# Mutational analysis of a nanobody designed against a GIY-YIG domain-containing protein

The target was a GIY-YIG domain-containing protein from Verrucomicrobiota.

Target sequence: MASVYILQGTTGRYYIGCTEDIEKRVTRHNSGMVHSTKRIGLPVSLIAYCNVEDMAKARTLEAKLKSWKNSKKALQCIRSFNP

Starting nanobody (numbered sequentially, not by an antibody scheme): QVQLQESGGGLVQPGGSLRLSCAASGSNFRIAVNGWYRQAPGKQRELVAAIFSDGFTLYADSVKGRFTISRDNAKNTVYLQMNSLKPEDTAVYYCTAFLEDTLRKYWGQGTQVTVSS

Computed backbone of the complex, before any changes:
């Protein structure tokens, strides 16, 4: 099982990623050691995620969401999977 | 505004098959992310399968290899082919549509699937 997730930094900007362990990934982002999330302002908050069957699907979904170049659409799509 | 109507539910023996249909009216499915959810008695509703406008699909681990989501854009209809059914697949199944242009999500009324001897 893997997850596709969306973080929001203190700047209000979003980051889209995927992982097999969301708690460890969020902790790593907040350590200040991940260049891509330092730019959106630390600490980051996990604001949405969905579980997917494997990392291959997670990477494909992440790429699809990023290709929309529309963070609001990506956020609402991920949230639409939650019951 | 979108209306979704499920059909094809029923009683089936373990190992059997059913095909659920979800007909949509009021919107063009070509710009939608469609899904099937299920809710068993006493459990939370869970995603079963989803299909994106470009054909990308997702499945819950519990149904992977047994269930297939598909859609017919000409008929504005989404399908769930359910094979090798097990008693634990017993639930009310709901179809959904998330419209990419309005960002709204719609739910059907649900159809009962019961897998029992």
């Amino acid at each position: 099982m893997a997850s596709v997730y969306i973080l929001q930094g203190t700047t209000g900007r979003y980051y889209i990623g995927c992982t097999e362990d969301i708690e460890k990934r969020v902790t790593r982002h907040n350590s200040g050691m991940v260049h891509s999330t330092k730019r959106i302002g630390l600490p980051v908050s996990l604001i949405a995620y969905c579980n997917v069957e494997d990392m291959a699907k997670a990477r494909t979904l992440e790429a699809k969401l990023k290709s929309w170049k529309n963070s609001k659409k990506a956020l609402q799509c991920i949230r639409s999977f939650n019951p | 505004q979108v209306q979704l109507q499920e059909s094809g539910g029923g009683l089936v023996q373990p190992g059997g098959s059913l095909r659920l249909s979800c007909a949509a009216s009021g919107s063009n499915f070509r710009i939608a992310v469609n899904g099937w959810y299920r809710q068993a008695p006493g459990k939370q509703r869970e995603l079963v399968a989803a299909i994106f406008s470009d054909g990308f699909t997702l499945y819950a681990d519990s149904v992977k290899g047994r269930f297939t989501i598909s859609r017919d854009n000409a008929k504005n209809t989404v399908y769930l082919q359910m094979n090798s059914l097990k008693p634990e697949d017993t639930a009310v199944y709901y179809c959904t549509a998330f419209l990419e242009d309005t960002l709204r999500k719609y739910w059907g009324q649900g159809t009962q699937v019961t897998v029992s001897s």

Nothing was measured, and all structures and effects on binding are model predictions.

## 1. Leu58Arg

Leu58Arg left predicted affinity about level with the starting design, which remained the reference. In the binder's CDR2, Leu58 packed against target Val52, Lys57 and Phe81. Arginine kept Phe81, reached Leu61 and hydrogen-bonded to the Asn51 backbone, while binder Lys64 lost its salt bridge to target Asp54. Arginine's long aliphatic stem probably substituted for leucine.

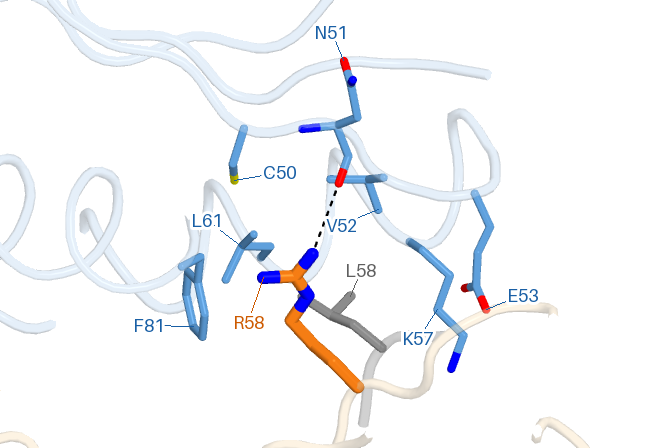
Leu58Arg near target Asn51, Val52, Leu61 and Phe81, with the old side chain gray, the new one orange and target residues blue. In every panel, a dashed line is a polar contact in that particular model; the text goes by what most predictions agree on, which may be fewer bonds.

## 2. Leu58Ser

Relative to the reference, Leu58Ser was predicted to bind far worse and was discarded. The variant could not be placed reliably on the target. A small, polar serine presumably could not cover target Val52 and Phe81 as leucine had.

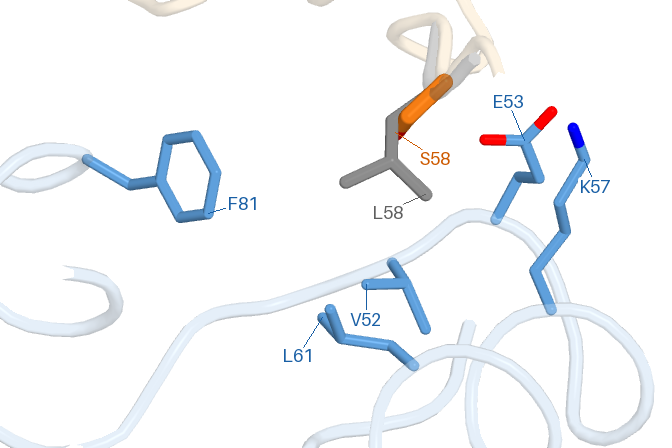
Leu58Ser laid onto the earlier pose, near target Val52, Lys57 and Phe81.

## 3. Leu58Met and Arg104Glu

Together, Leu58Met and Arg104Glu were predicted to enhance affinity, and this variant became the reference. Methionine retained the hydrophobic packing on target Val52 and Phe81 but not Lys57. Position 104, in CDR3, made no persistent target contact with either charge. The contacts did not explain the gain, and this trial alone could credit neither mutation.

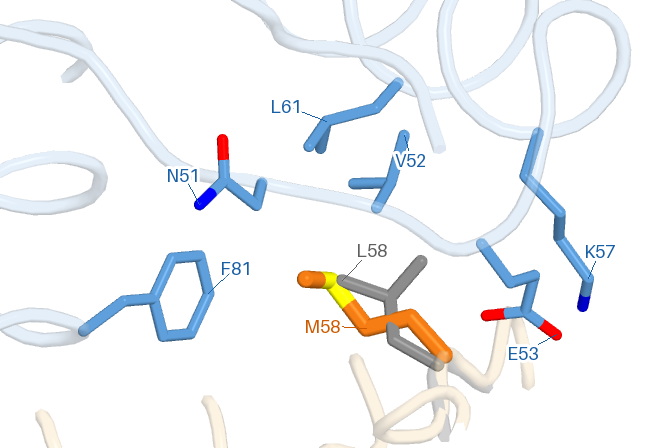
Leu58Met near target Val52, Lys57 and Phe81.

## 4. Phe52Tyr

Introducing Phe52Tyr gave far looser predicted binding, and phenylalanine was kept. This CDR2 ring lay among target Leu61, Lys64, Trp68, Cys77 and Phe81, whereas tyrosine yielded no dependable binding orientation. Such a largely nonpolar pocket may offer a hydroxyl neither room nor a hydrogen-bond partner.

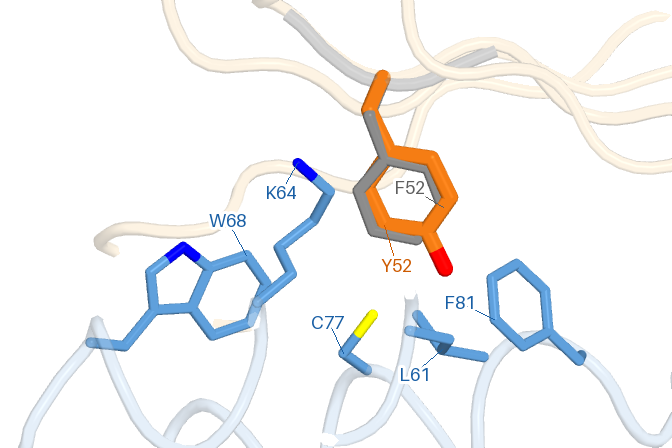
Phe52Tyr laid onto the earlier pose, among target Leu61, Lys64, Trp68, Cys77 and Phe81.

## 5. Arg30Thr

Predicted affinity after Arg30Thr stood above that of the reference, so the mutation was carried forward. Neither residue at this CDR1 position touched the target consistently, and binder Glu100 lost its packing on target Lys73, so the contacts gave no explanation. Removing a positive charge may have suited the lysine-rich target surface.

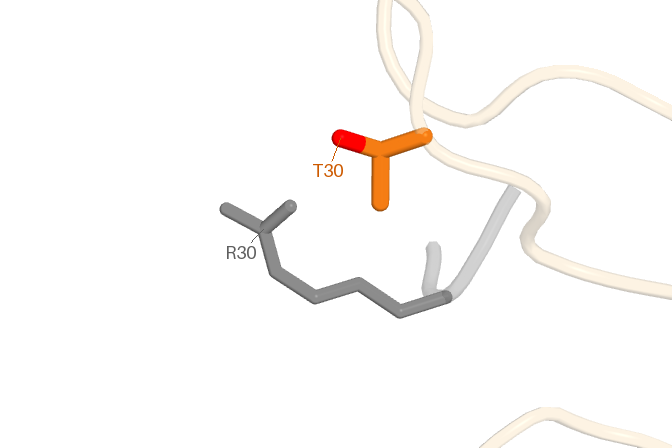
Arg30Thr with the old binder laid onto the new pose and no target residue close enough to draw.

## 6. Phe98Gln

Phe98Gln sent predicted affinity sharply down and was rejected. In CDR3, Phe98 packed against target Gln76, Cys77 and Ser80, while glutamine touched only Trp68 and the binder shifted. Although some new packing appeared, binder Val33 left target Phe81, and framework Tyr37 lost its hydrogen bonds to the Ser80 and Phe81 backbone. The ring therefore seemed to help seat the whole binder.

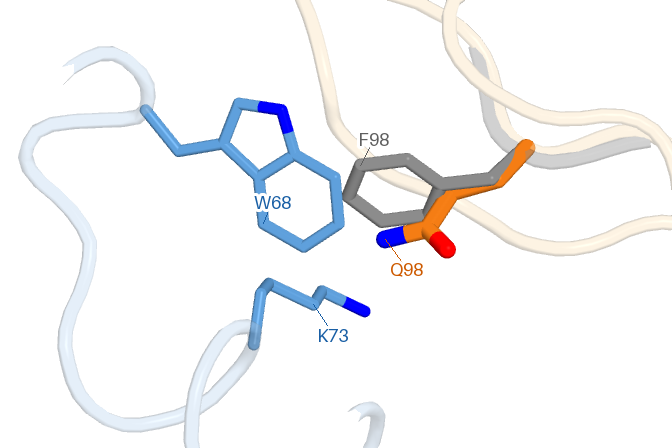
Phe98Gln near target Trp68 and Lys73, with the old binder laid onto the new pose.

## 7. Met58Ala

Compared with the reference, Met58Ala was expected to bind far worse, and methionine stayed. Alanine only grazed target Val52 and Glu53 and no longer reached Phe81. As alanine is nonpolar, this suggested that serine had also suffered from being short, and that the position needed reach.

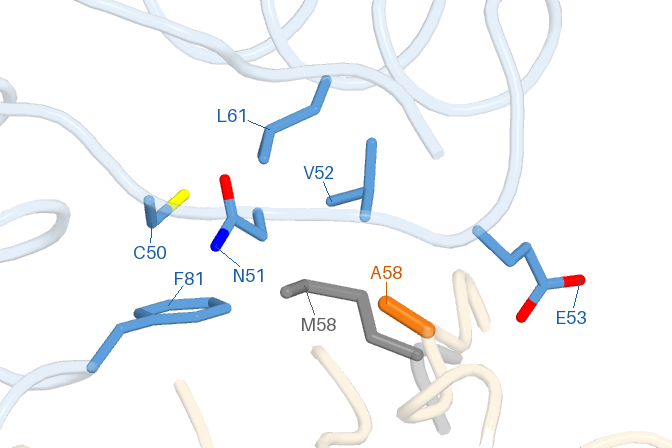
Met58Ala near target Val52, Glu53 and Phe81.

## 8. Thr57Ile and Leu103Pro

Thr57Ile with Leu103Pro was predicted to be strongly affinity-reducing, and neither was kept. In CDR2, Thr57 had hydrogen-bonded to target Lys57 through both backbone and side chain, and in CDR3, Leu103 had packed against target Lys72, Lys73 and Gln76. No trustworthy complex emerged for the variant. Isoleucine lacks the hydroxyl and proline could distort CDR3, but their effects could not be separated.

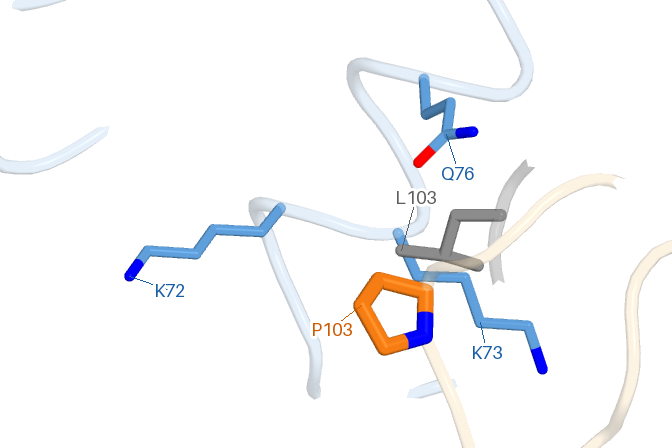
Leu103Pro near target Lys72, Lys73 and Gln76.

## 9. Phe98Met and Leu103Phe

Introducing Phe98Met and Leu103Phe loosened predicted binding, leaving the reference unchanged. Met98 kept target Cys77 and reached Trp68 but lost Gln76 and Ser80, while Phe103 exchanged Lys72 for Asn70. Binder Met58 gained target Leu61, but the framework gave up the contacts of Tyr37 with target Phe81 and of Arg45 with target Pro83. The weakened Tyr37 contacts recalled Phe98Gln, implicating the missing ring without isolating it.

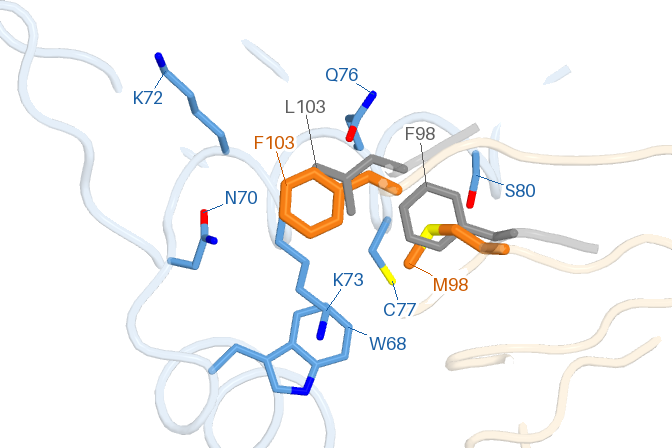
Phe98Met and Leu103Phe near target Trp68, Asn70, Lys73, Gln76 and Cys77.

## 10. Phe56Tyr

Predicted affinity after Phe56Tyr stood level with that of the reference, which was retained. Both rings at this CDR2 position packed against target Lys57, Thr60, Leu61 and Lys64. Tyrosine added a hydrogen bond to the Lys57 backbone, and binder Glu100 regained its packing on target Lys73. Unlike position 52, this site accommodated a hydroxyl, perhaps because a partner was available.

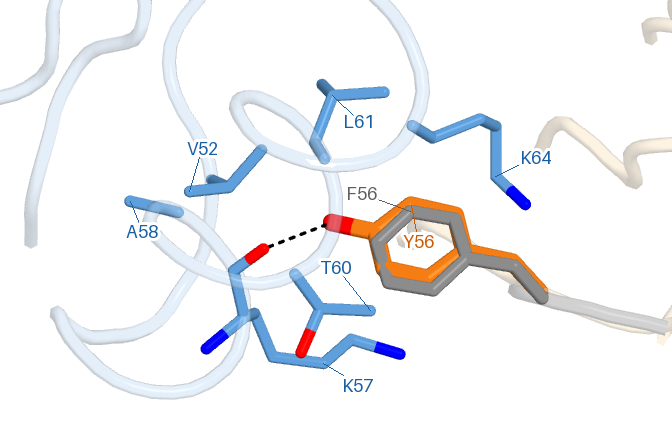
Phe56Tyr near target Lys57, Thr60, Leu61 and Lys64.

## 11. Ala32Val

Ala32Val moved predicted affinity up and joined the reference. Alanine at this CDR1 position had made no lasting contact, whereas valine packed against target Trp68 and Lys73. Its two additional methyl groups probably filled a gap beside the indole ring and the lysine's aliphatic stem.

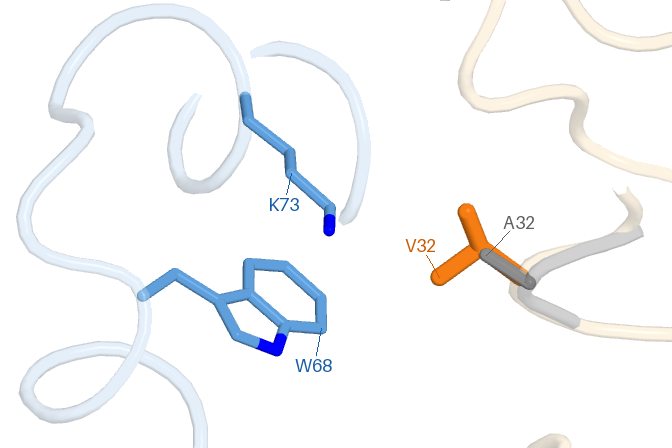
Ala32Val near target Trp68 and Lys73.

## 12. Glu104Leu

Relative to the reference, Glu104Leu was predicted to bind about the same and was not adopted. Neither side chain engaged the target steadily. A negative charge at this CDR3 position thus appeared unnecessary.

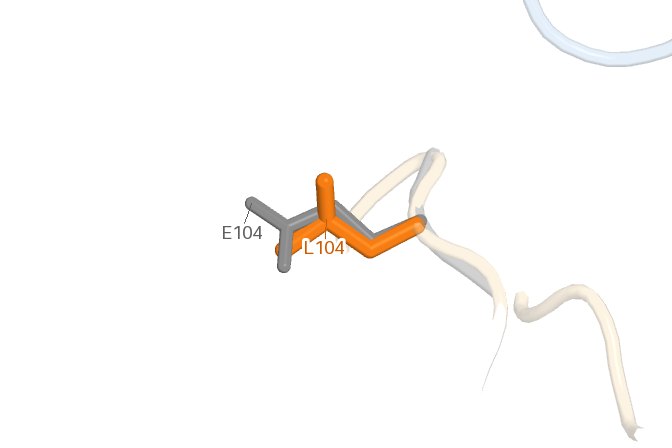
Glu104Leu, with no target residue close enough to draw.

## 13. Thr57His

Thr57His was predicted to be affinity-neutral, and threonine stayed. Histidine preserved the binder's backbone hydrogen bond to target Lys57 but lost the one made by the side chain. The threonine hydroxyl therefore seemed dispensable, making its loss an unlikely sole cause of the result in trial 8.

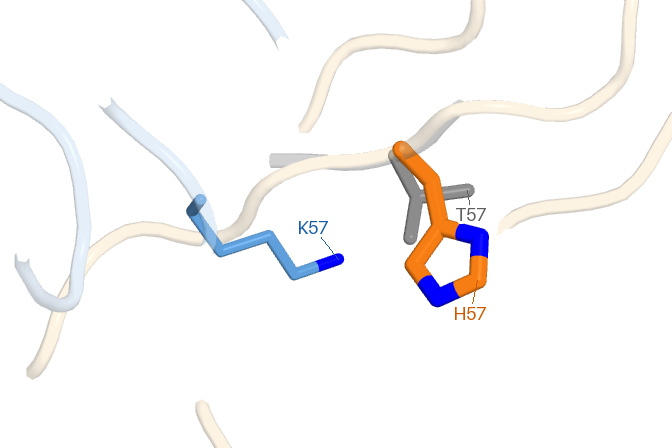
Thr57His near target Lys57.

## 14. Leu103Trp

Introducing Leu103Trp left predicted binding steady and the reference unchanged. Tryptophan kept the packing on target Lys72, Lys73 and Gln76 and added Asn70, while binder Val32 lost target Lys73. These flexible, polar side chains apparently made room for a large ring without rewarding it.

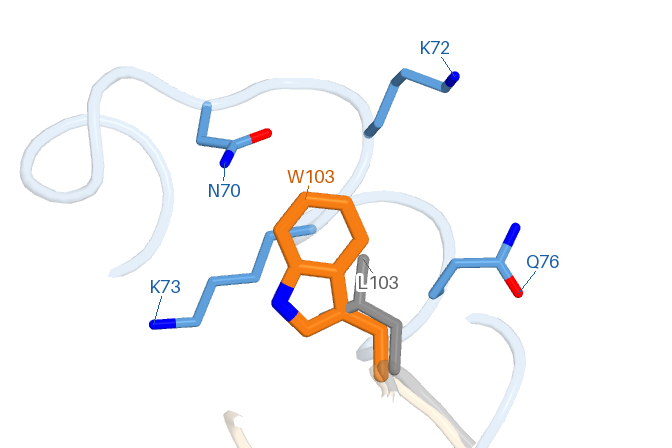
Leu103Trp near target Asn70, Lys72, Lys73 and Gln76.

## 15. Phe98Tyr and Leu103Phe

Predicted affinity after Phe98Tyr and Leu103Phe stood far below that of the reference, and both were discarded. Tyr98 retained only target Ser80, and Phe103 only Lys73 and Gln76. Binder Val32 lost target Lys73, Tyr37 lost Pro83, and Lys105 lost its hydrogen bond to the Asn82 backbone. Since position 103 had tolerated tryptophan, the hydroxyl at 98 was the likelier cause, although neither mutation was tried alone.

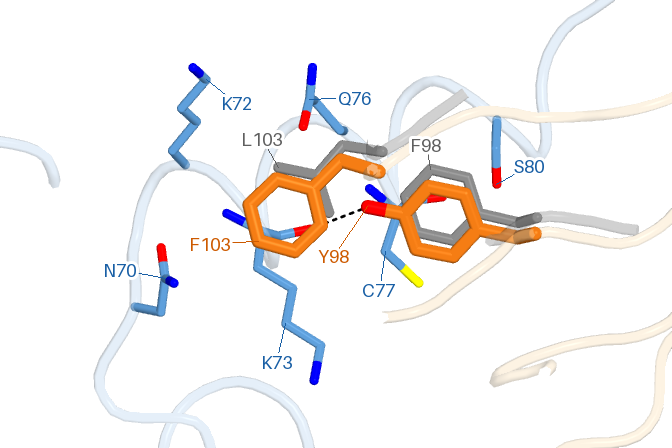
Phe98Tyr and Leu103Phe near target Lys73, Gln76, Cys77 and Ser80.

## 16. Asp54Glu

Asp54Glu left predicted affinity flat and was not carried forward. Both acids at this CDR2 position formed a salt bridge with target Lys64. The flexible lysine presumably adjusted to the additional methylene group.

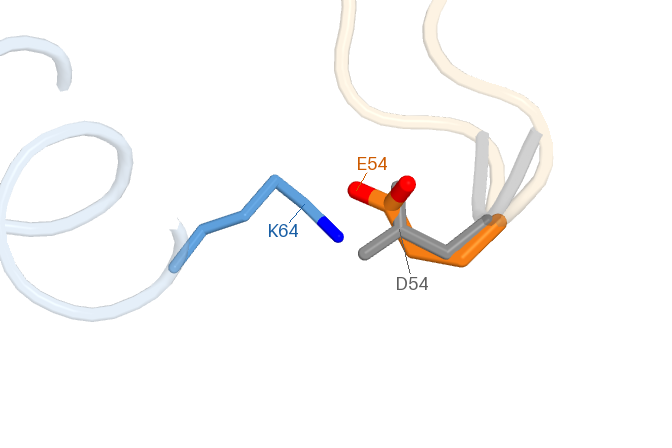
Asp54Glu near target Lys64.

## 17. Met58Leu

Compared with the reference, Met58Leu was expected to bind about equally well, so methionine remained. The restored leucine packed against target Val52 and Phe81 and recovered Lys57. This equivalence pointed to Arg104Glu as the source of the gain in trial 3, possibly through removal of the arginine, since leucine also served at 104. The inference was indirect because the reference had since changed.

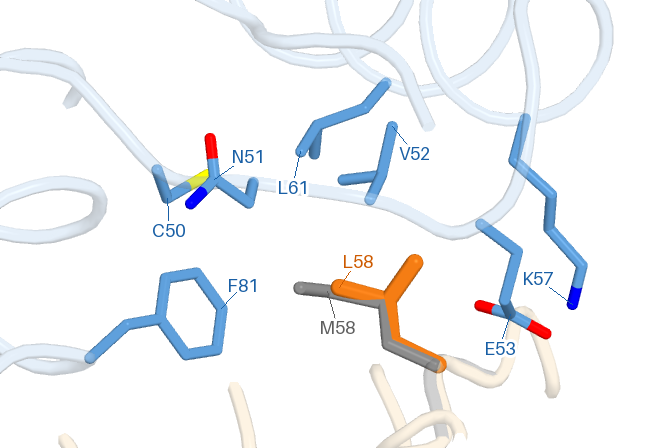
Met58Leu near target Val52, Lys57 and Phe81.

## The best design and what the target favored

The best design carried Arg30Thr, Ala32Val, Leu58Met and Arg104Glu. It was predicted to bind far better than the starting nanobody, with a confidently modelled interface.

Final sequence: QVQLQESGGGLVQPGGSLRLSCAASGSNFTIVVNGWYRQAPGKQRELVAAIFSDGFTMYADSVKGRFTISRDNAKNTVYLQMNSLKPEDTAVYYCTAFLEDTLEKYWGQGTQVTVSS

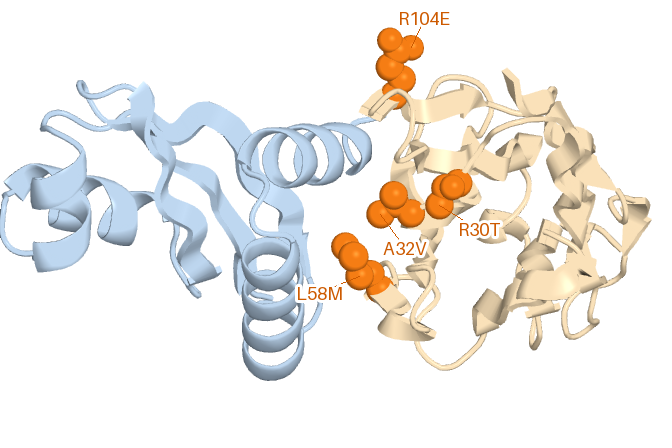
The final complex, with the target pale blue, the binder pale orange and side chains that differ from the start as orange spheres.

The predictions favored a hydrophobic core around target Phe81, formed by binder Val33, Tyr37, Leu47, Ala50, Phe52 and Met58. Phenylalanine was preferred at binder position 52, and also at 98, against target Gln76, Cys77 and Ser80. Position 58 needed a side chain long enough to reach Phe81, with methionine, leucine and arginine all serving, and position 32 benefited from valine against target Trp68 and Lys73.

Polar contacts surrounded this core. Binder Tyr37 and Lys105 hydrogen-bonded to the target's C-terminal backbone, Tyr59 to target Glu53, and Glu100 paired with target Lys73, though none of these four was varied. The models accepted either acid at binder position 54, phenylalanine or tyrosine at 56, threonine or histidine at 57, and leucine or tryptophan at 103.

The predictions argued against tyrosine at 52, short side chains at 58 and glutamine at 98. Less certainly, because they were tried only in pairs, they disfavored methionine or tyrosine at 98 and isoleucine at 57 combined with proline at 103. They also favored replacing the arginine at 30 and probably that at 104, perhaps because surplus positive charge is unwelcome near this lysine-rich surface.